# Editing a nanobody against a Vibrio peptidase-domain protein

The target was a Peptidase S24/S26A/S26B/S26C domain-containing protein from Vibrio.

Target sequence: MNDLEAFAKITNTDLLWIITGQNYTQANWLTPNQSIEICRDNSMTPTFTELTPVIIETIKTEQPIHNGVYCIGVTQGIAFRRLQWDEERQGFWLRCDNLHFEPQFSQAPNVIGKVVGAVMPVL

Starting nanobody, numbered sequentially along the chain: QVQLVESGGGSVQAGGSLRLSCAASGNTSSIKEYGWFRQAPGKEREGVAALNRGGRPFYYADSVKGRFTVSLDNAKNTVYLQMNSLKPEDTALYYCAALDRYGLLDSISVEEFAYWGQGTQVTVSA

Folding the sequences together gives this model.
């Protein structure tokens, strides 16, 4: 098993402890519809850096998707993207804040939750 | 290991409604997506509807849009398919499926799903 495969098996709880020195599974400050996902690449720099814990809030079926930053399902995992509605094409541009990444287009992105915050250690 | 058990199938006249249920058990915390598929006699299994772990639908087949609704009860680990305005062409064996990772954007396919139920028969008479 190479280092990338071993890293991929590390749970979000393990990473949160390693990054922050705190056990967020015992924290009561998240609402029931909120969870933490780890940003595992640099696609959203400078908004999030790699390994930033990101707080997401689930979106109910009836709620519209407004422009904003979202956690979406992609092949083999999750990604964070800035969604921008395109009226002409009737769908969303999925943009990375890191401009070295190319945007994608989707009429029906698999939205897992809206980004409502991030957890950054301050030293 | 995840087990899926469908229920709620049966016979109904055209224009009627049925609600399918899919109870998940085992390592359900690993599940990221649920899907409903169907297979009519002589046809390939096709995707019907799907939603993610948050309960938000992300796929409906064109043939069922506006008539079928997929939903999730996280407390019961149960996925539902509400089928309204049923047509004879909806007759099929309906399967619940689950995936422990997120799939492709804008689509679902049989090859992507890891866990399957045994299916429940839906028959719609003219």
């Amino acid at each position: 098993m190479n280092d990338l495969e071993a890293f991929a098996k590390i749970t979000n709880t393990d990473l949160l402890w390693i990054i922050t020195g705190q056990n967020y599974t015992q924290a009561n400050w998240l609402t029931p519809n909120q969870s933490i996902e780890i940003c595992r690449d640099n696609s959203m720099t400078p908004t999030f850096t790699e390994l930033t814990p990101v707080i997401i809030e689930t979106i109910k079926t009836e709620q519209p998707i407004h422009n904003g930053v979202y956690c979406i399902g992609v092949t083999q995992g999750i990604a964070f993207r800035r969604l921008q509605w395109d009226e002409e094409r009737q769908g969303f541009w999925l943009r990375c804040d890191n401009l070295h990444f190319e945007p994608q287009f989707s009429q029906a992105p698999n939205v897992i939750g809206k980004v409502v915050g991030a957890v950054m250690p301050v030293l | 290991q995840v087990q899926l058990v469908e229920s709620g199938g049966g016979s109904v006249q055209a224009g009627g409604s049925l609600r399918l249920s899919c109870a998940a058990s085992g390592n359900t915390s690993s599940i990221k997506e649920y899907g409903w598929f169907r297979q009519a006699p002589g046809k390939e299994r096709e995707g019907v509807a799907a939603l993610n772990r948050g309960g938000r639908p992300f796929y409906y087949a064109d043939s069922v849009k506006g008539r079928f609704t997929v939903s999730l009860d996280n407390a019961k680990n149960t996925v539902y398919l509400q089928m309204n305005s049923l047509k004879p062409e909806d007759t099929a064996l309906y399967y619940c499926a689950a995936l422990d990772r997120y799939g492709l954007l804008d689509s679902i396919s049989v090859e992507e799903f890891a866990y399957w139920g045994q299916g429940t028969q839906v028959t719609v008479s003219a």

Every structure here was predicted, and every verdict on binding was computed from those models rather than measured.

## 1. N52L+Y102R

My read on N52L+Y102R was a predicted loss in affinity against the starting design, the initial baseline. Binder N52 in CDR2 had hydrogen-bonded to target N110 and the V111 backbone, while binder Y102 in CDR3 lay against target I78 and I112. The candidate could not be placed reliably. Leucine cannot make those side-chain bonds, and arginine brings charge to a hydrophobic patch, so either edit could have hurt.

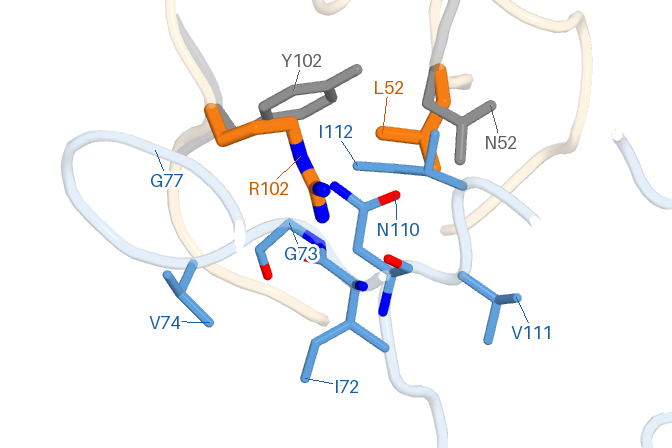
N52L+Y102R laid onto the earlier pose, with old side chains gray, new ones orange and target residues, including V74, N110, V111 and I112, blue. Dashes in these pictures mark polar contacts in a single prediction; the text follows the consensus of the predictions, so the two can differ.

## 2. N52V

Predicted affinity after N52V stood below that of the baseline. No dependable binding mode emerged, even with binder Y102 intact. Valine is close to asparagine in size but has no amide, which suggested that the hydrogen bonds to target N110 and V111 mattered.

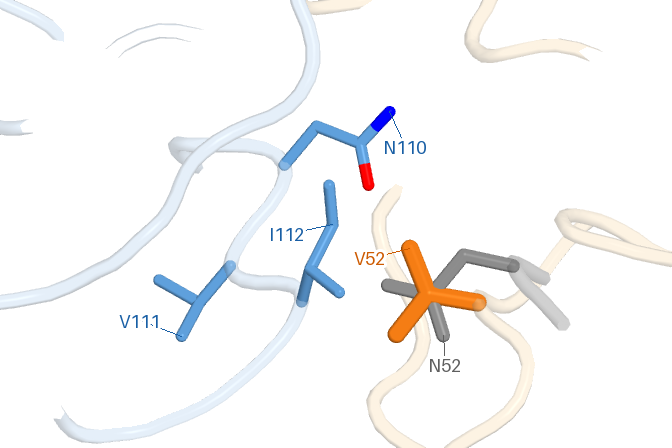
N52V beside target N110, V111 and I112.

## 3. N52H

Against the target, N52H was predicted to perform worse than the baseline, and its placement was uncertain. Histidine can donate and accept hydrogen bonds, so polarity alone seemed insufficient. Target N110 and V111 probably suited the particular reach and geometry of asparagine.

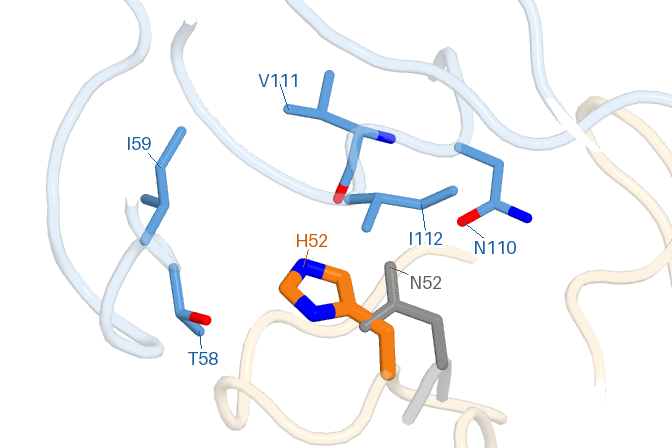
N52H with target T58, I59, N110, V111 and I112.

## 4. D106A

D106A was expected to bind more weakly than the baseline. Binder D106 in CDR3 had rested against target S106 and hydrogen-bonded to it, whereas the candidate found no convincing fit. Cutting the carboxylate back to a methyl side chain probably removed a polar anchor.

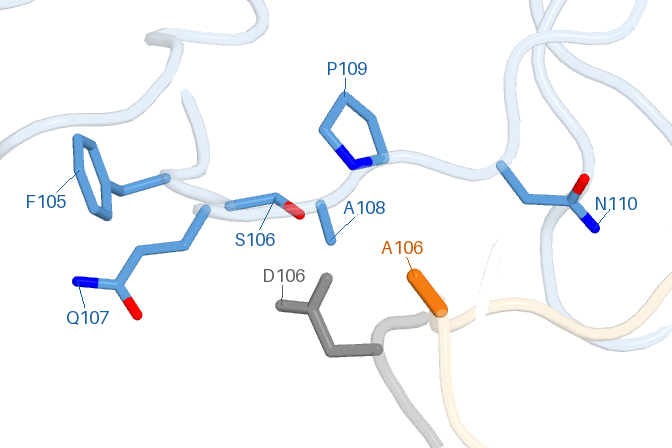
D106A laid onto the earlier pose, beside target F105 through N110.

## 5. L105F

L105F came out of the prediction as a likely looser binder than the baseline. Binder L105 in CDR3 had only grazed target G73, V74, L94, Q104 and N110. A larger hydrophobe might have filled that space, but the model gave no reliable complex, perhaps because a rigid ring fitted poorly there.

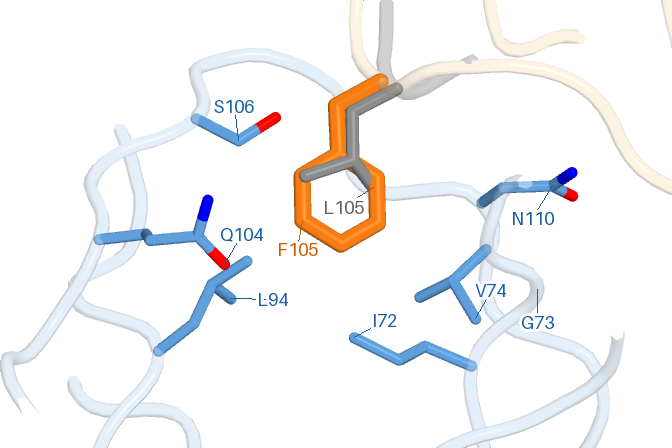
L105F among target G73, V74, L94, Q104 and N110.

## 6. G55L

G55L was computed to be unfavorable relative to the baseline. Binder G55 in CDR2 had hydrogen-bonded through its backbone to target T61, and with leucine the docking became uncertain. Leucine keeps the backbone groups but allows fewer conformations, so the turn may have depended on glycine.

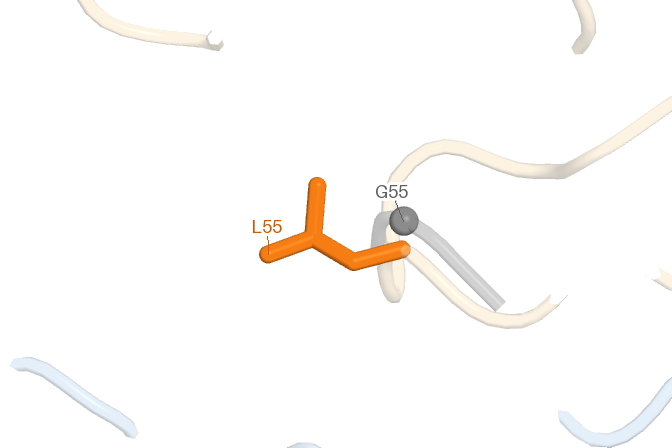
G55L, with no target residue near enough to draw.

## 7. R56G+Y102R

I read R56G+Y102R as a probable drop from the baseline in modelled affinity. Binder R56 in CDR2 had hydrogen-bonded to the backbone of target K60 and Q63 and leaned on I65. Glycine removed that side chain, while Y102R again replaced the ring facing target I78 and I112. No trustworthy pose resulted, and the effects of the edits could not be separated.

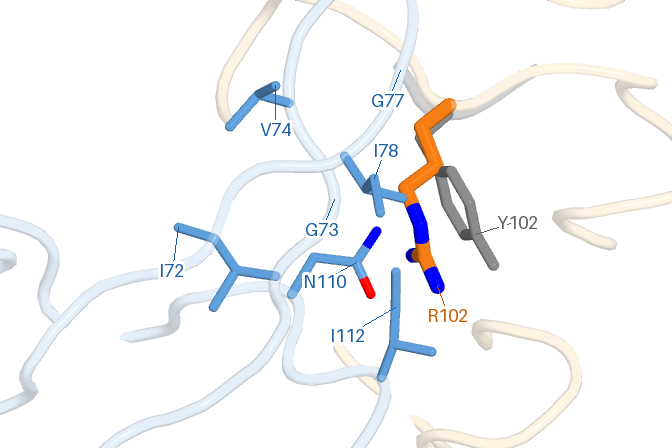
Y102R laid onto the earlier pose, near target V74, G77, I78 and I112.

## 8. L104E

Predicted affinity after L104E stood far above that of the baseline, and the edit was carried forward. Like the leucine before it, binder E104 in CDR3 sat against target T75. The differences lay nearby: binder Y102 exchanged target I78 for V74, and binder D106 gained a hydrogen bond to the target Q107 backbone. Glutamate made no salt bridge, so I suspected that it helped by reseating the loop.

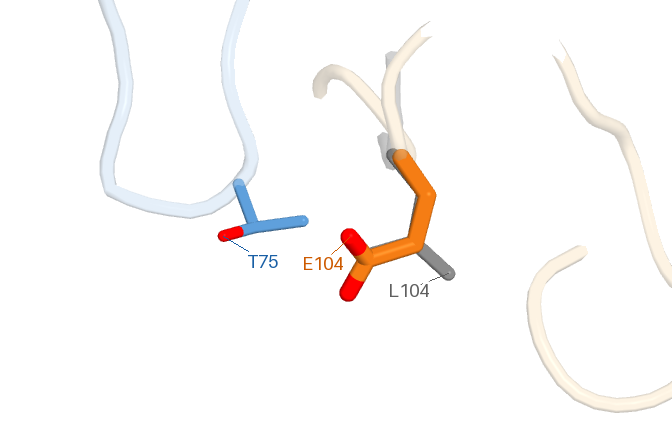
L104E beside target T75.

## 9. G103L

In the model, G103L performed far worse against the target than the new baseline. Binder G103 in CDR3 had been only skimming target V74 and T75, yet the leucine candidate lacked a credible placement. Glycine's value probably lay in its small size or backbone freedom.

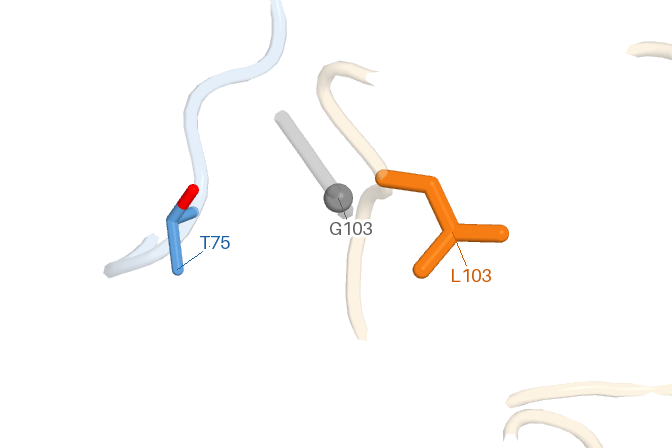
G103L beside target T75.

## 10. E112Q

E112Q was expected to hold the target more weakly than the baseline did. Neither side chain at this CDR3 position made lasting contact with the target, but binder E104 lost its contact with target T75. The effect therefore looked indirect, perhaps passed along the loop.

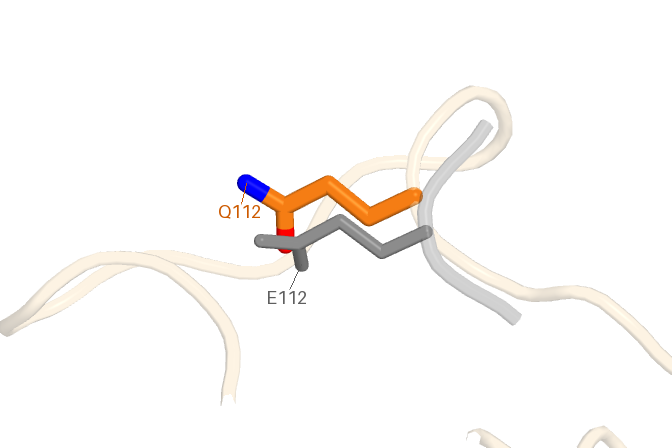
E112Q, with no target residue close enough to show.

## 11. E33D

The prediction for E33D was a far looser binder than the baseline. The shorter CDR1 side chain still hydrogen-bonded to target N110. Binder E104 even gained a hydrogen bond to target T75, and binder L105 settled against target L94. Binder Y102, however, moved from target V74 back to I78. That may have marked a poorer seating of CDR3, though the contacts did not explain so large a loss.

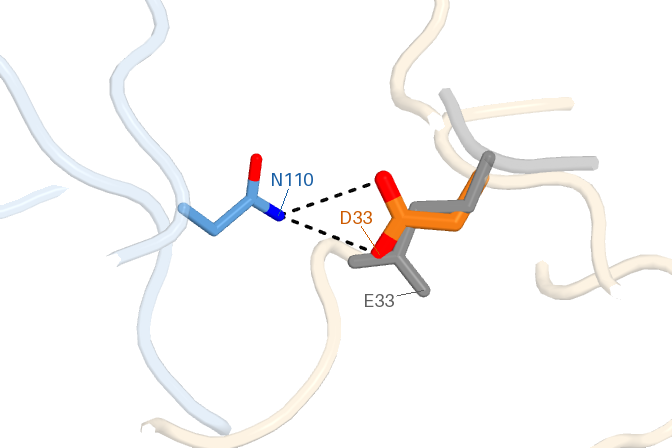
E33D beside target N110.

## 12. R101K+G103N

R101K+G103N was computed to be strongly unfavorable against the baseline. In CDR3, binder R101 had brushed target T75, and binder G103 had brushed target V74 and T75. The candidate had no well-defined binding mode. Given G103L, losing glycine was a plausible cause, but a contribution from lysine could not be excluded.

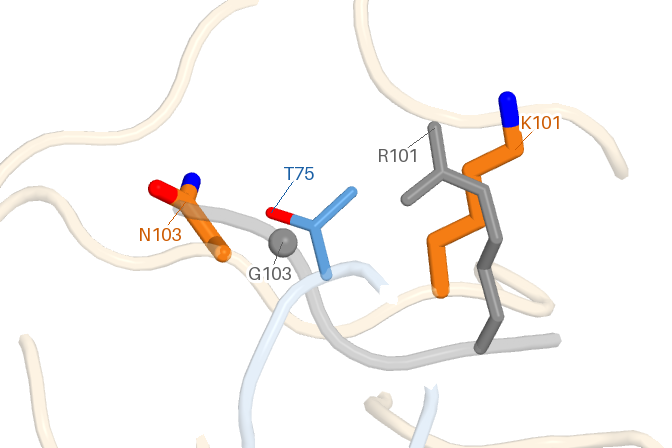
R101K+G103N beside target T75.

## 13. R56S

My read on R56S was a large predicted loss in affinity from the baseline. Serine found a hydrogen bond to the target V111 backbone, but gave up arginine's bonds to the target K60 and Q63 backbone and its contact with I65. Binder G55 also lost its bond to target T61. Arginine's length and guanidinium group apparently held CDR2 against this target loop, a job that neither serine nor glycine could take over.

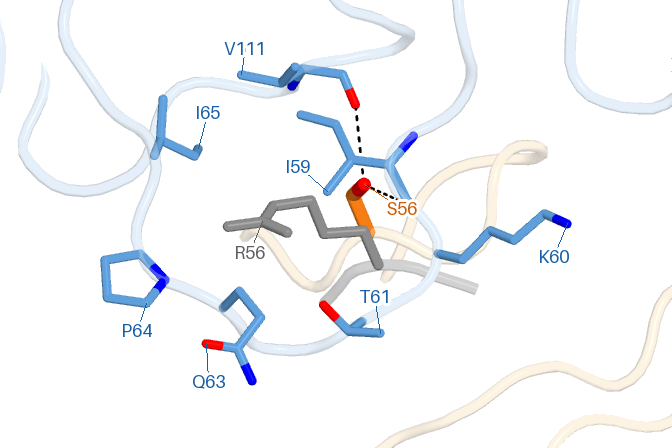
R56S with target K60, T61, Q63, I65 and V111.

## 14. E112Q+F113Y

Computed affinity after E112Q+F113Y stood above that of the baseline, and both edits were kept alongside L104E. Neither CDR3 position engaged the target consistently before or after, so the contacts offered no explanation. Since E112Q alone had hurt, F113Y appeared to make the difference, at least beside binder Q112. The added hydroxyl may have supported the base of the loop, but F113Y was never tried alone.

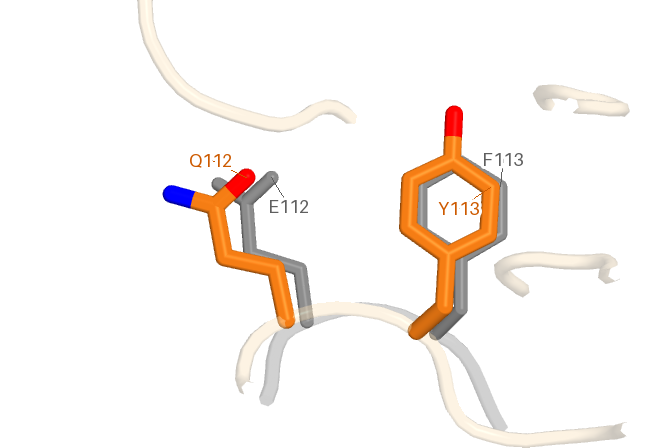
E112Q+F113Y, with no target residue within drawing range.

## 15. E104Y

Against the target, E104Y was predicted to fare far worse than the updated baseline. Tyrosine still lay against target T75, and binder L105 gained contact with target L94, but binder Y102 again traded target V74 for I78. Both leucine and tyrosine at binder position 104 thus went with the I78 arrangement and poorer predictions. An acidic side chain there may have favored a better loop position.

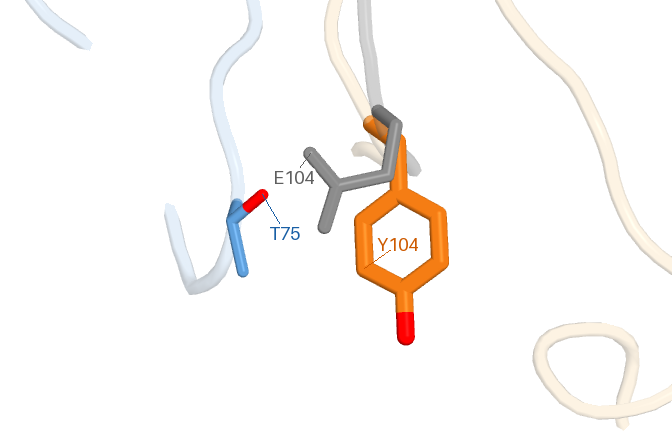
E104Y beside target T75.

## 16. D106Y

D106Y was expected to bind far more weakly than the baseline. By then, binder D106 hydrogen-bonded to the backbone of target Q107 and A108 as well as to S106, against which it also rested. With tyrosine, no reliable complex formed in the model. Both a small and a bulky replacement had now done worse, suggesting that a compact carboxylate suited this polar site.

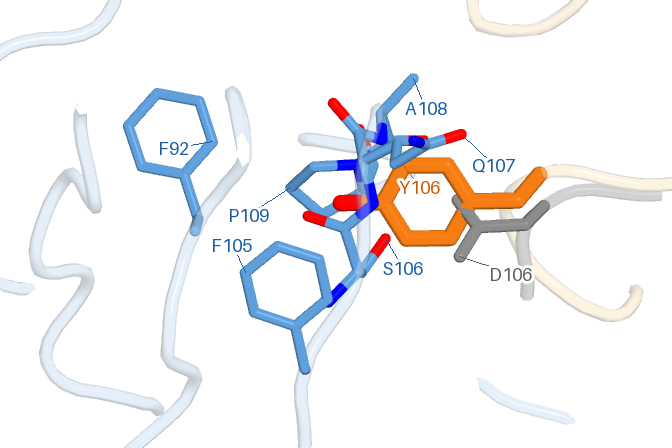
D106Y laid onto the earlier pose, near target F92 and F105 through P109.

## 17. L99A

L99A came out of the prediction as likely tighter than the baseline and was kept. Neither leucine nor alanine at this CDR3 position made persistent target contact. Farther along, binder G103 regained a backbone-to-backbone hydrogen bond with target T75 that the starting design had made, and binder L105 closed against target L94. Removing bulk near the loop's base may have let its tip settle.

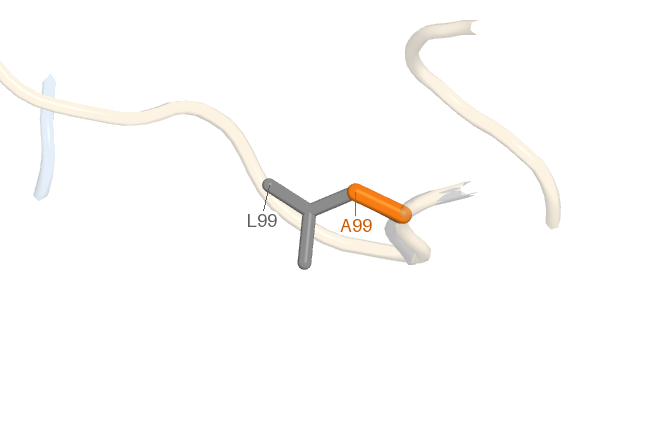
L99A, with no target residue near enough to appear.

## The final design and what the target wanted

The best design carried L99A+L104E+E112Q+F113Y. It was predicted to bind far better than the start, and its interface was modelled with confidence.

Final sequence: QVQLVESGGGSVQAGGSLRLSCAASGNTSSIKEYGWFRQAPGKEREGVAALNRGGRPFYYADSVKGRFTVSLDNAKNTVYLQMNSLKPEDTALYYCAAADRYGELDSISVEQYAYWGQGTQVTVSA

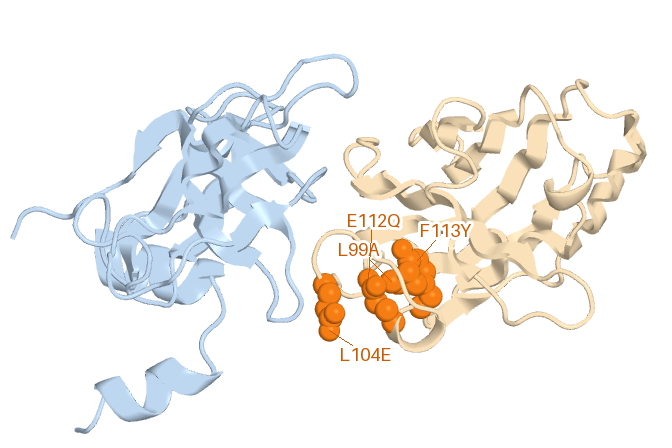
The whole final complex, with the target pale blue, the binder pale orange and the side chains changed from the start as orange spheres.

The predictions favored keeping precisely sized polar side chains on the binder: E33 and N52 at target N110, with the asparagine also reaching the V111 backbone; the long R56 at target K60, Q63 and I65; and the compact D106 at target S106 through A108. They also favored glycine at binder positions 55 and 103, whose backbones bonded to target T61 and T75, respectively.

Packing came from binder Y102 against target G73, V74, G77 and I112, and from binder L105 against target L94, Q104 and S106, although the tyrosine was only ever replaced in paired edits. Binder P57 and F58, never edited, rested on target T61 and N110.

The predicted gains came from glutamate at binder position 104 and from edits to CDR3 residues outside the interface. The models disfavored shortening or swapping the polar anchors, filling the glycine positions, enlarging binder L105 to phenylalanine, placing leucine or tyrosine at binder position 104, and making E112Q without F113Y.